The target is a bacterial DUF4258 domain-containing protein.

Target sequence: MKIQIDSHTLERAEERGTSEEEINDVIQTGFSVAAKYGRIGKAKVYEFKENRHNRYYEQKRVEVFYTIEGDRMVTVTVYVFYGKWEEAK

Starting nanobody (both chains numbered sequentially): QVQLVESGGGSVQAGGSLRLSCAASGNTSDVILMGWFRQGPGKEREGVASIILELGRTYYTDSVKGRFTISQDNAKNTIYLQMNSLKPEDTAMYFCAGTTFATRTNLDPDDYDYWGRGTQVTVSS

Here is the predicted structure of the unmutated complex.
């Protein structure tokens, strides 16, 4: 199934601190998160260890929301959360 | 460039209810989170509730869970705080706040960029 990342999603990705590469990775290998309006949600936690918004964060969590349209996964939006998460194994 | 205006504060007996409103105006397109914060007499400002506007995911401090509900009306760029079962310790100046980024908890006042002037809530025993 093909992934389609809309240009508006890429603009929000740049503004919020993720990339097309990470969006693809989240869709393919991320864990499920709750979504509204019939959307599918996936998330993944990345090491970050940088400053953002004048504060230091160890990690970021990228959440991608998309729909299935025919044989394509079409992105709707992306969120990035900064902080530290406990990994479940 | 974001203006936040609170309303709905007032005085109420313990056990009563109030509904706060916060209207956002200006350059709001980058605001992804809005929330309610409060500061009681002699206390530091603390997070009460927040919401990711388009996603609708909510966050609450433990002391208000089950009593307070944050909600939104995207058509009016407005968030609400329904406060039920009010207690004297809920007495505080309540502030609306907004920010352009999210964190794990979304209740830390240091993470919020835009602030309203506040509305007083007084709960008498």

All structures and all changes in binding described here are computed, and none has been checked by measurement.

The first trial combines I32->E in CDR1 with R57->Y in CDR2. Per the model, binding moves downward relative to the starting design. I32 only grazes the target's R16, whereas E32 forms a salt bridge with it and hydrogen bonds to target Y79. Meanwhile, Y57 rests against target F81 but gives up the salt bridge that R57 makes with target E63. The new contacts may not repay that loss, though either mutation could be responsible. The starting sequence remains the working design.

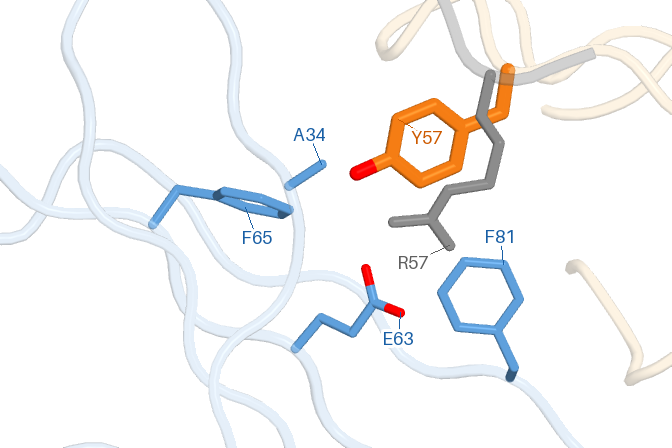
R57->Y near target A34, E63, F65 and F81, with the old side chain in gray, the new one in orange and target residues in blue. In every panel, a dashed line is a polar contact in that particular model; the description keeps to bonds found in a majority of the models.

Next, D111->W in CDR3 yields a binder predicted to grip the target far less firmly than the working design. The aspartate pairs with the target's R55. Tryptophan instead lies against target R55 and Y57, and the binder's T103 loses its own contact with that tyrosine. The large ring probably disturbs how the loop sits, so the mutation is dropped.

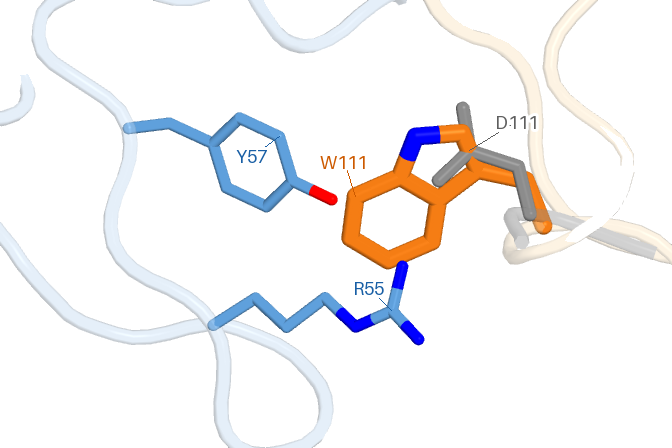
D111->W beside target R55 and Y57.

With S29->D in CDR1 and T100->A in CDR3, the binder appears in the model to bind more tightly. Neither position touches the target consistently, before or after. Elsewhere, the binder's I32 settles against target R16 and Y79, and its L55 gains a backbone hydrogen bond to target K36. This suggests an indirect effect on loop shape, which can't be assigned to either mutation alone. Both go into the working design.

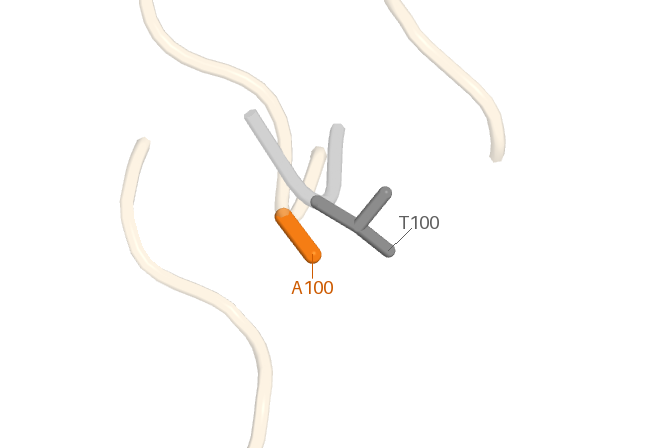
T100->A, with no target residue near enough to be drawn.

Following T103->F and D111->W, both in CDR3, the target is expected to be bound far worse than by the working design. T103 normally sits against target Y57, and D111 pairs with target R55. The model can't place this variant reliably, so there are no new contacts to read. D111->W was already costly alone, which leaves the phenylalanine's share unknown. Neither is kept.

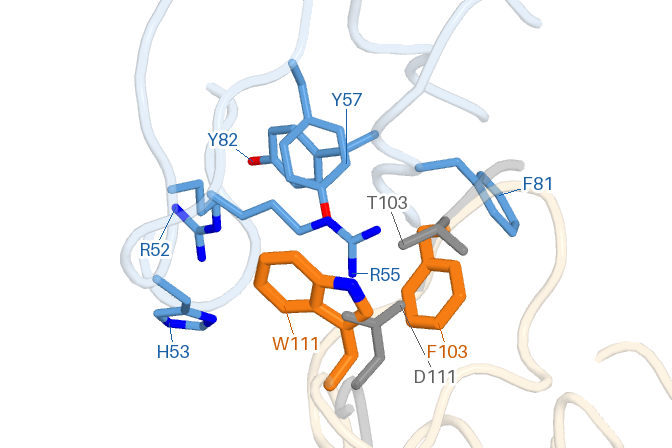
T103->F and D111->W among target R52, H53, R55, Y57, F81 and Y82.

Taken alone, the I32->N variant may well bind far less tightly than the working design, going by the prediction. Asparagine hydrogen bonds to target R16 but loses isoleucine's nonpolar contact with R16 and Y79. The salt bridge between binder D110 and target R55 also disappears. A hydrophobic side chain seems to suit this spot better than a small polar one, and I32 stays.

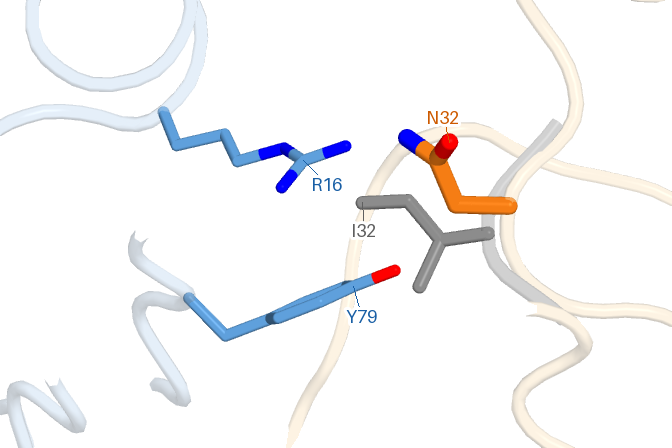
I32->N next to target R16 and Y79.

After T103->I, modelled binding falls steeply relative to the working design. The threonine leans on target Y57, while the isoleucine variant has no dependable docked position. Both side chains are beta-branched, but isoleucine is larger and lacks the hydroxyl. Tight space or a need for that polar group could explain the result, and threonine is retained.

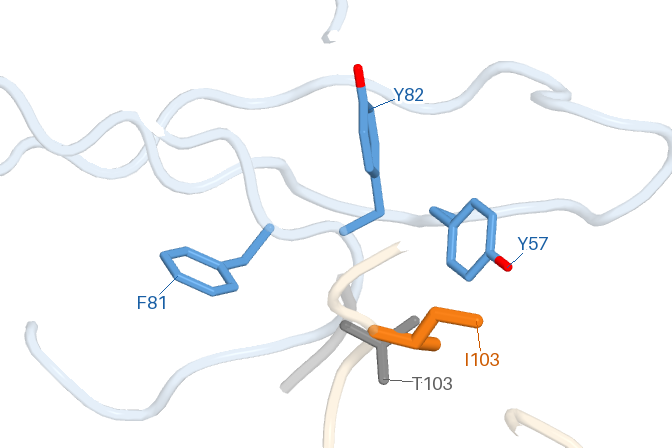
T103->I with target Y57, F81 and Y82.

Pairing L55->M in CDR2 with D110->N in CDR3 gives a binder computed to hold the target much less firmly. Methionine preserves leucine's contacts with target F65 and Y79, along with the backbone hydrogen bond to target K36. The neutral N110 can't form a salt bridge and only brushes target R55, and binder I32 comes away from target R16 and Y79. The lost charge is a plausible cause, but methionine could contribute too. The pair is discarded.

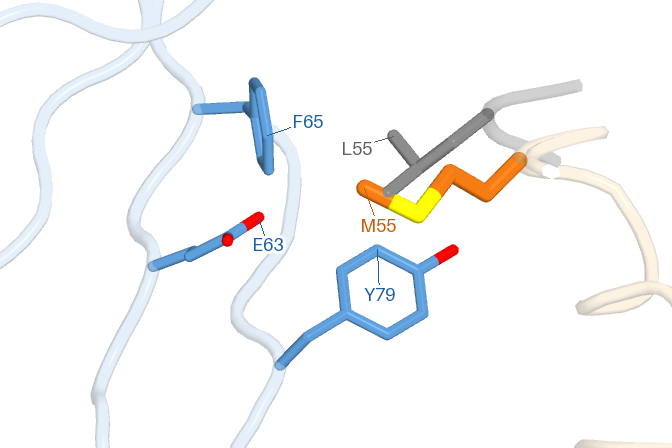
L55->M near target E63, F65 and Y79.

With G56->R in CDR2 and F101->Y in CDR3, the binder is predicted to bind far less tightly, and its placement becomes uncertain. G56 lies at the fringe of target K36, so an arginine there could bring positive charges together. F101 nestles among target R52, H53, Y57 and Y82, where an added hydroxyl might not fit. The trial can't separate these possibilities, and the working design is unchanged.

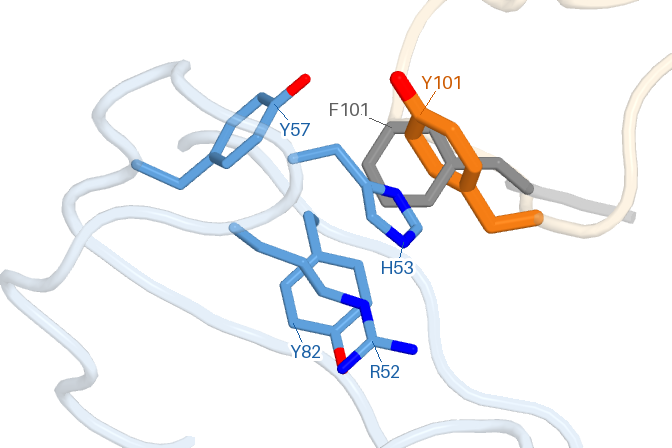
F101->Y among target R52, H53, Y57 and Y82.

Following I52->G in CDR2, the model expects the target to be bound much worse. I52 rests on the aromatic ring of target F81, and without it no trustworthy complex emerges. Glycine removes the whole hydrophobic side chain and makes the backbone more flexible, either of which could unsettle the loop. Isoleucine stays.

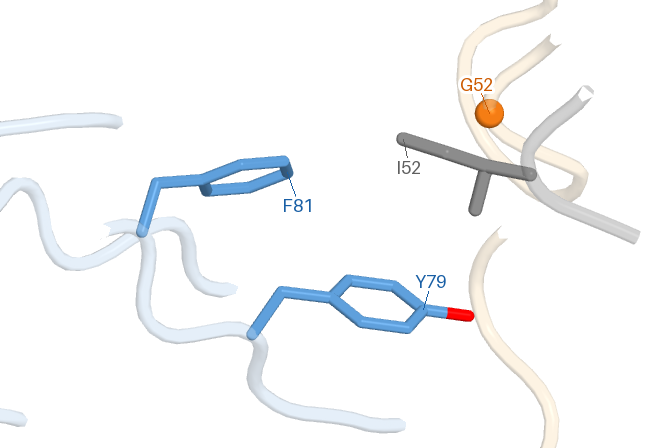
I52->G beside target Y79 and F81.

The variant carrying L55->W and Y59->F, both in CDR2, may well be a far weaker binder than the working design, according to the model. L55 fits against target F65 and Y79, while Y59 makes only glancing contact with target F81. The variant's own arrangement is unresolved. Tryptophan may be too big for leucine's place, although the loss of the Y59 hydroxyl can't be excluded. Both are set aside.

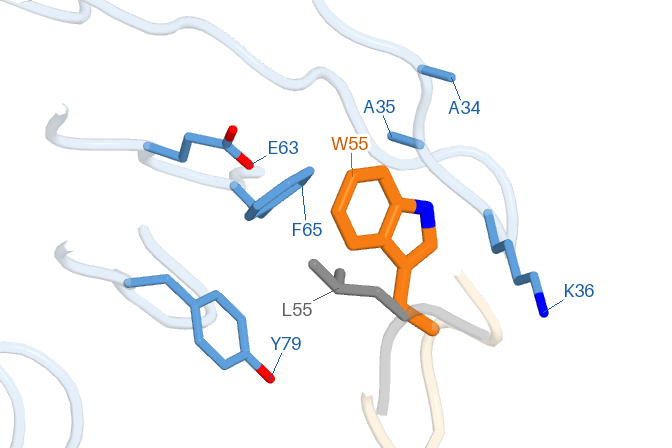
L55->W, laid onto the earlier design's pose, near target K36, E63, F65 and Y79.

Predicted binding after T103->Q and D110->H moves sharply downward. Glutamine leaves threonine's contact with target Y57 and merely skims target F81 and Y82. Histidine, usually neutral, stays near target R55 without aspartate's salt bridge. Each mutation gives up an interaction with little in return, so either or both may account for the drop, and neither is adopted.

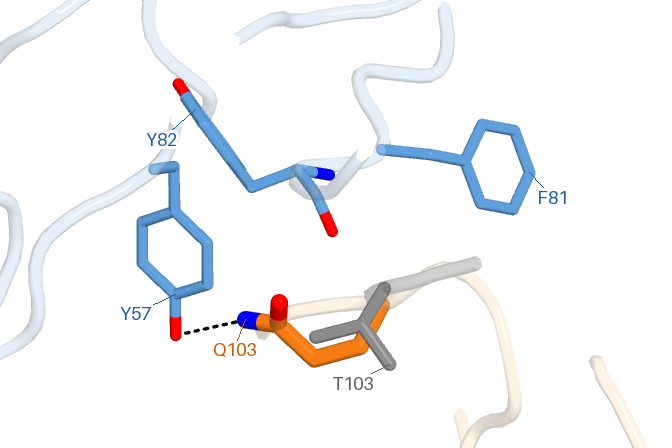
T103->Q with target Y57, F81 and Y82.

Combining T103->I with R104->Y in CDR3 yields a binder expected to grip far less firmly, with no well-defined binding position. In the working design, R104 makes a backbone-to-backbone hydrogen bond with target Y82, hydrogen bonds to the backbone of target K84 and lies along target W85. Tyrosine would struggle to copy arginine's reach and hydrogen bonding, but T103->I alone could explain the outcome. The working design stands.

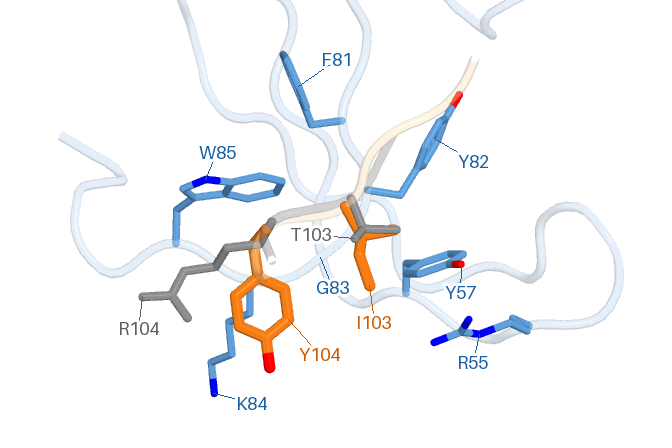
T103->I and R104->Y near target Y57, F81, Y82, K84 and W85.

With I52->S and R104->I, the binder appears to bind much less tightly in the prediction, and the model can't settle on a complex. Serine offers little nonpolar surface to target F81, echoing the glycine trial. Isoleucine at 104 has no side-chain donor for the backbone of target K84 and less length to lay along W85. Both could matter, and both are rejected.

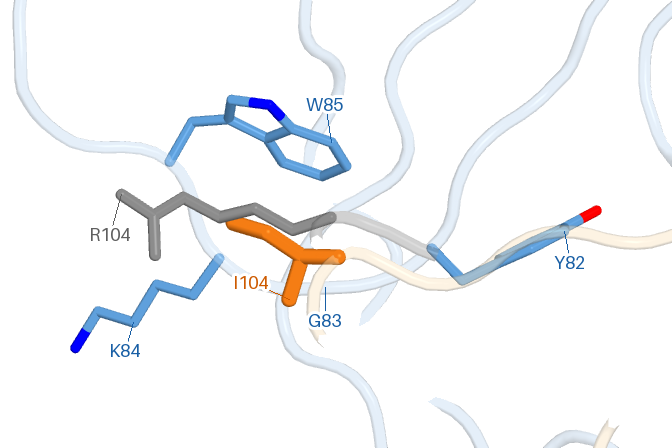
R104->I beside target Y82, G83, K84 and W85.

Following Y59->I alone, the target is predicted to be bound far worse than by the working design. The tyrosine's light touch on target F81 is lost, as is the salt bridge from binder D110 to target R55. So slight a direct contact hardly explains so large a drop. Y59 may help support the surrounding binder structure, and it stays.

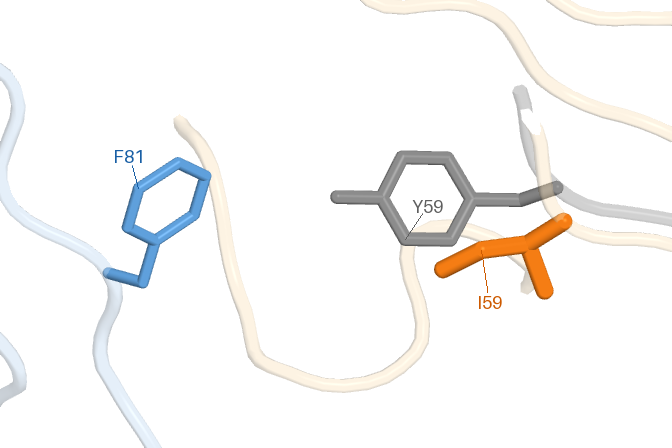
Y59->I near target F81.

On its own, the A102->L variant in CDR3 may well bind more tightly than the working design, as modelled. Alanine touches target F81 and shares a backbone hydrogen bond with target Y82. Leucine keeps both and also reaches target Y79, probably covering more of this aromatic patch. Binder D113 gains a hydrogen bond to target H53, while binder R57 comes close to the like-charged target R61. L102 joins the working design.

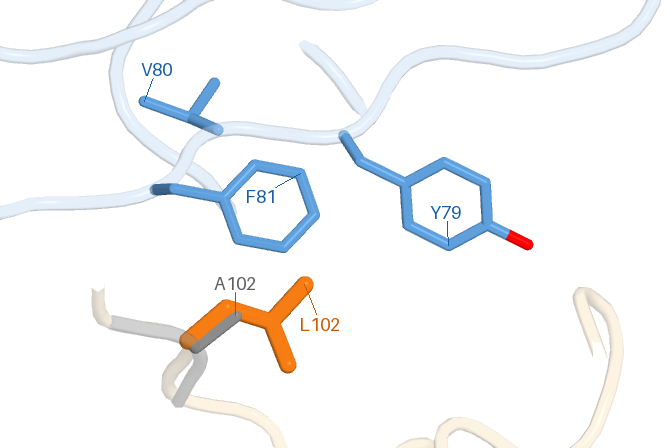
A102->L against target Y79, V80 and F81.

Per the model, D111->S leaves binding about where it is. Aspartate here has a salt bridge with target R55 and a hydrogen bond to target Y57, while serine only grazes target H53 and Y57. That salt bridge therefore seems dispensable, perhaps because binder D108 and D110 also pair with the same arginine. It suggests that the earlier tryptophan's problem was its bulk. With no gain, the working design keeps D111.

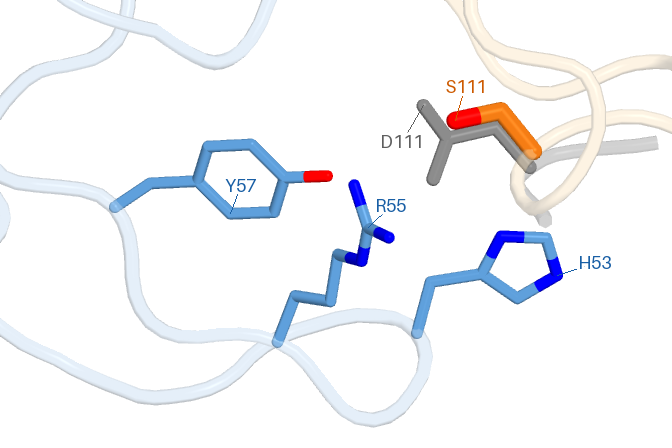
D111->S near target H53, R55 and Y57.

Together, L102->Y and D111->W yield a binder computed to grip much less firmly, and its docking is too uncertain to interpret. Tyrosine replaces leucine's flexible side chain at target Y79 and F81 with a rigid ring, while tryptophan again replaces the aspartate at target R55 and Y57. Given that tryptophan's earlier cost, this says little about tyrosine at 102. Neither is carried forward.

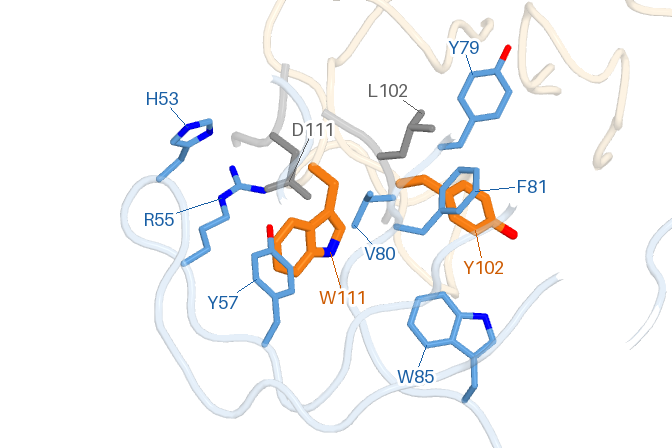
L102->Y and D111->W among target H53, R55, Y57, Y79, F81 and W85.

With L55->S, the binder's predicted hold on the target is far weaker. The backbone hydrogen bond to target K36 survives, but the side-chain contacts with target F65 and Y79 vanish, and binder D113 loses its bond to target H53. The backbone bond apparently can't make up for leaving those aromatic rings uncovered, so leucine remains.

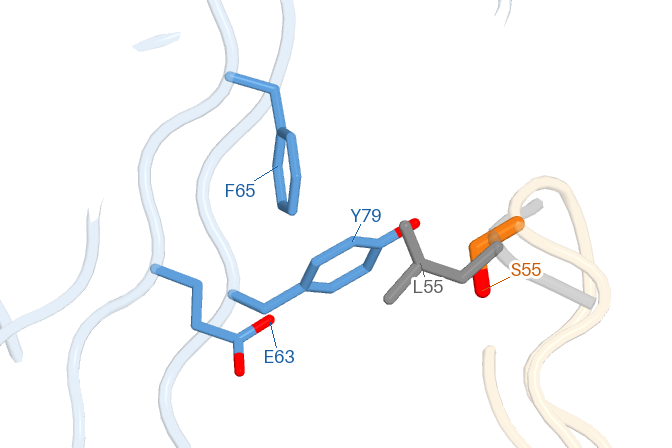
L55->S near target E63, F65 and Y79.

Following T103->L and D113->K in CDR3, the target is expected to be bound much worse. Leucine keeps the contact with target Y57 and adds one with Y82, so extra contact is no guarantee of improvement. Lysine loses aspartate's hydrogen bond to target H53 and brings a positive charge toward a region that includes target R52 and R55. Either bulk at 103 or the charge reversal could be responsible, and the pair is dropped.

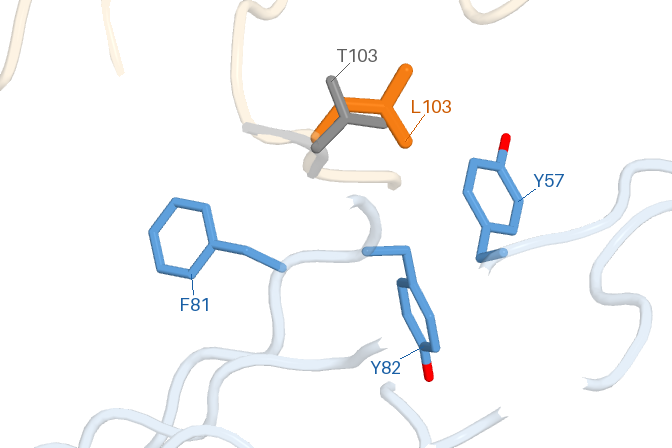
T103->L with target Y57, F81 and Y82.

The best design overall carries S29->D, T100->A and A102->L. It is predicted to bind far better than the starting nanobody, with a confidently modelled interface.

Final sequence: QVQLVESGGGSVQAGGSLRLSCAASGNTDDVILMGWFRQGPGKEREGVASIILELGRTYYTDSVKGRFTISQDNAKNTIYLQMNSLKPEDTAMYFCAGTAFLTRTNLDPDDYDYWGRGTQVTVSS

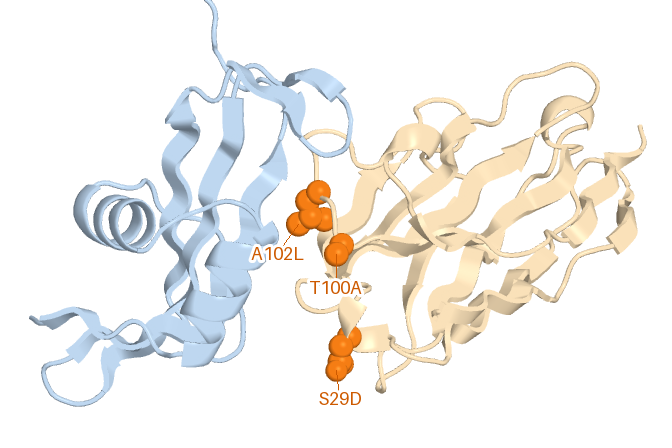
The final complex, with the target in pale blue, the binder in pale orange and side chains that differ from the start as orange spheres.

For this target, the predictions favor medium-sized hydrophobic side chains against the aromatic face formed by its F65, Y79 and F81. On the binder, that means isoleucine at 32 and 52 and leucine at 55 and 102. Keep Y59, despite its slight contact, and keep D29 and A100 together, since their benefit was only seen as a pair.

In CDR3, the favored design has F101 among target R52, H53, Y57 and Y82, a small threonine at 103 against target Y57, and the backbones of L102 and R104 hydrogen bonded to target Y82. R104 also engages target K84 and W85. Binder D108, D110 and D111 face target R55, with D111 replaceable by serine, while binder D113 meets target H53 and binder R57 pairs with target E63. The case for F101, R104, D110, D113 and R57 rests on contacts and paired mutations, so it is less certain, and D108 was never varied.

The predictions argue against small or polar replacements at 32, 52 and 55, tryptophan at 111 and isoleucine at 59 or 103. The other larger residues tried at 103 and the removal of the charge at 110 also deserve caution, as each appears only in variants with much weaker predicted binding.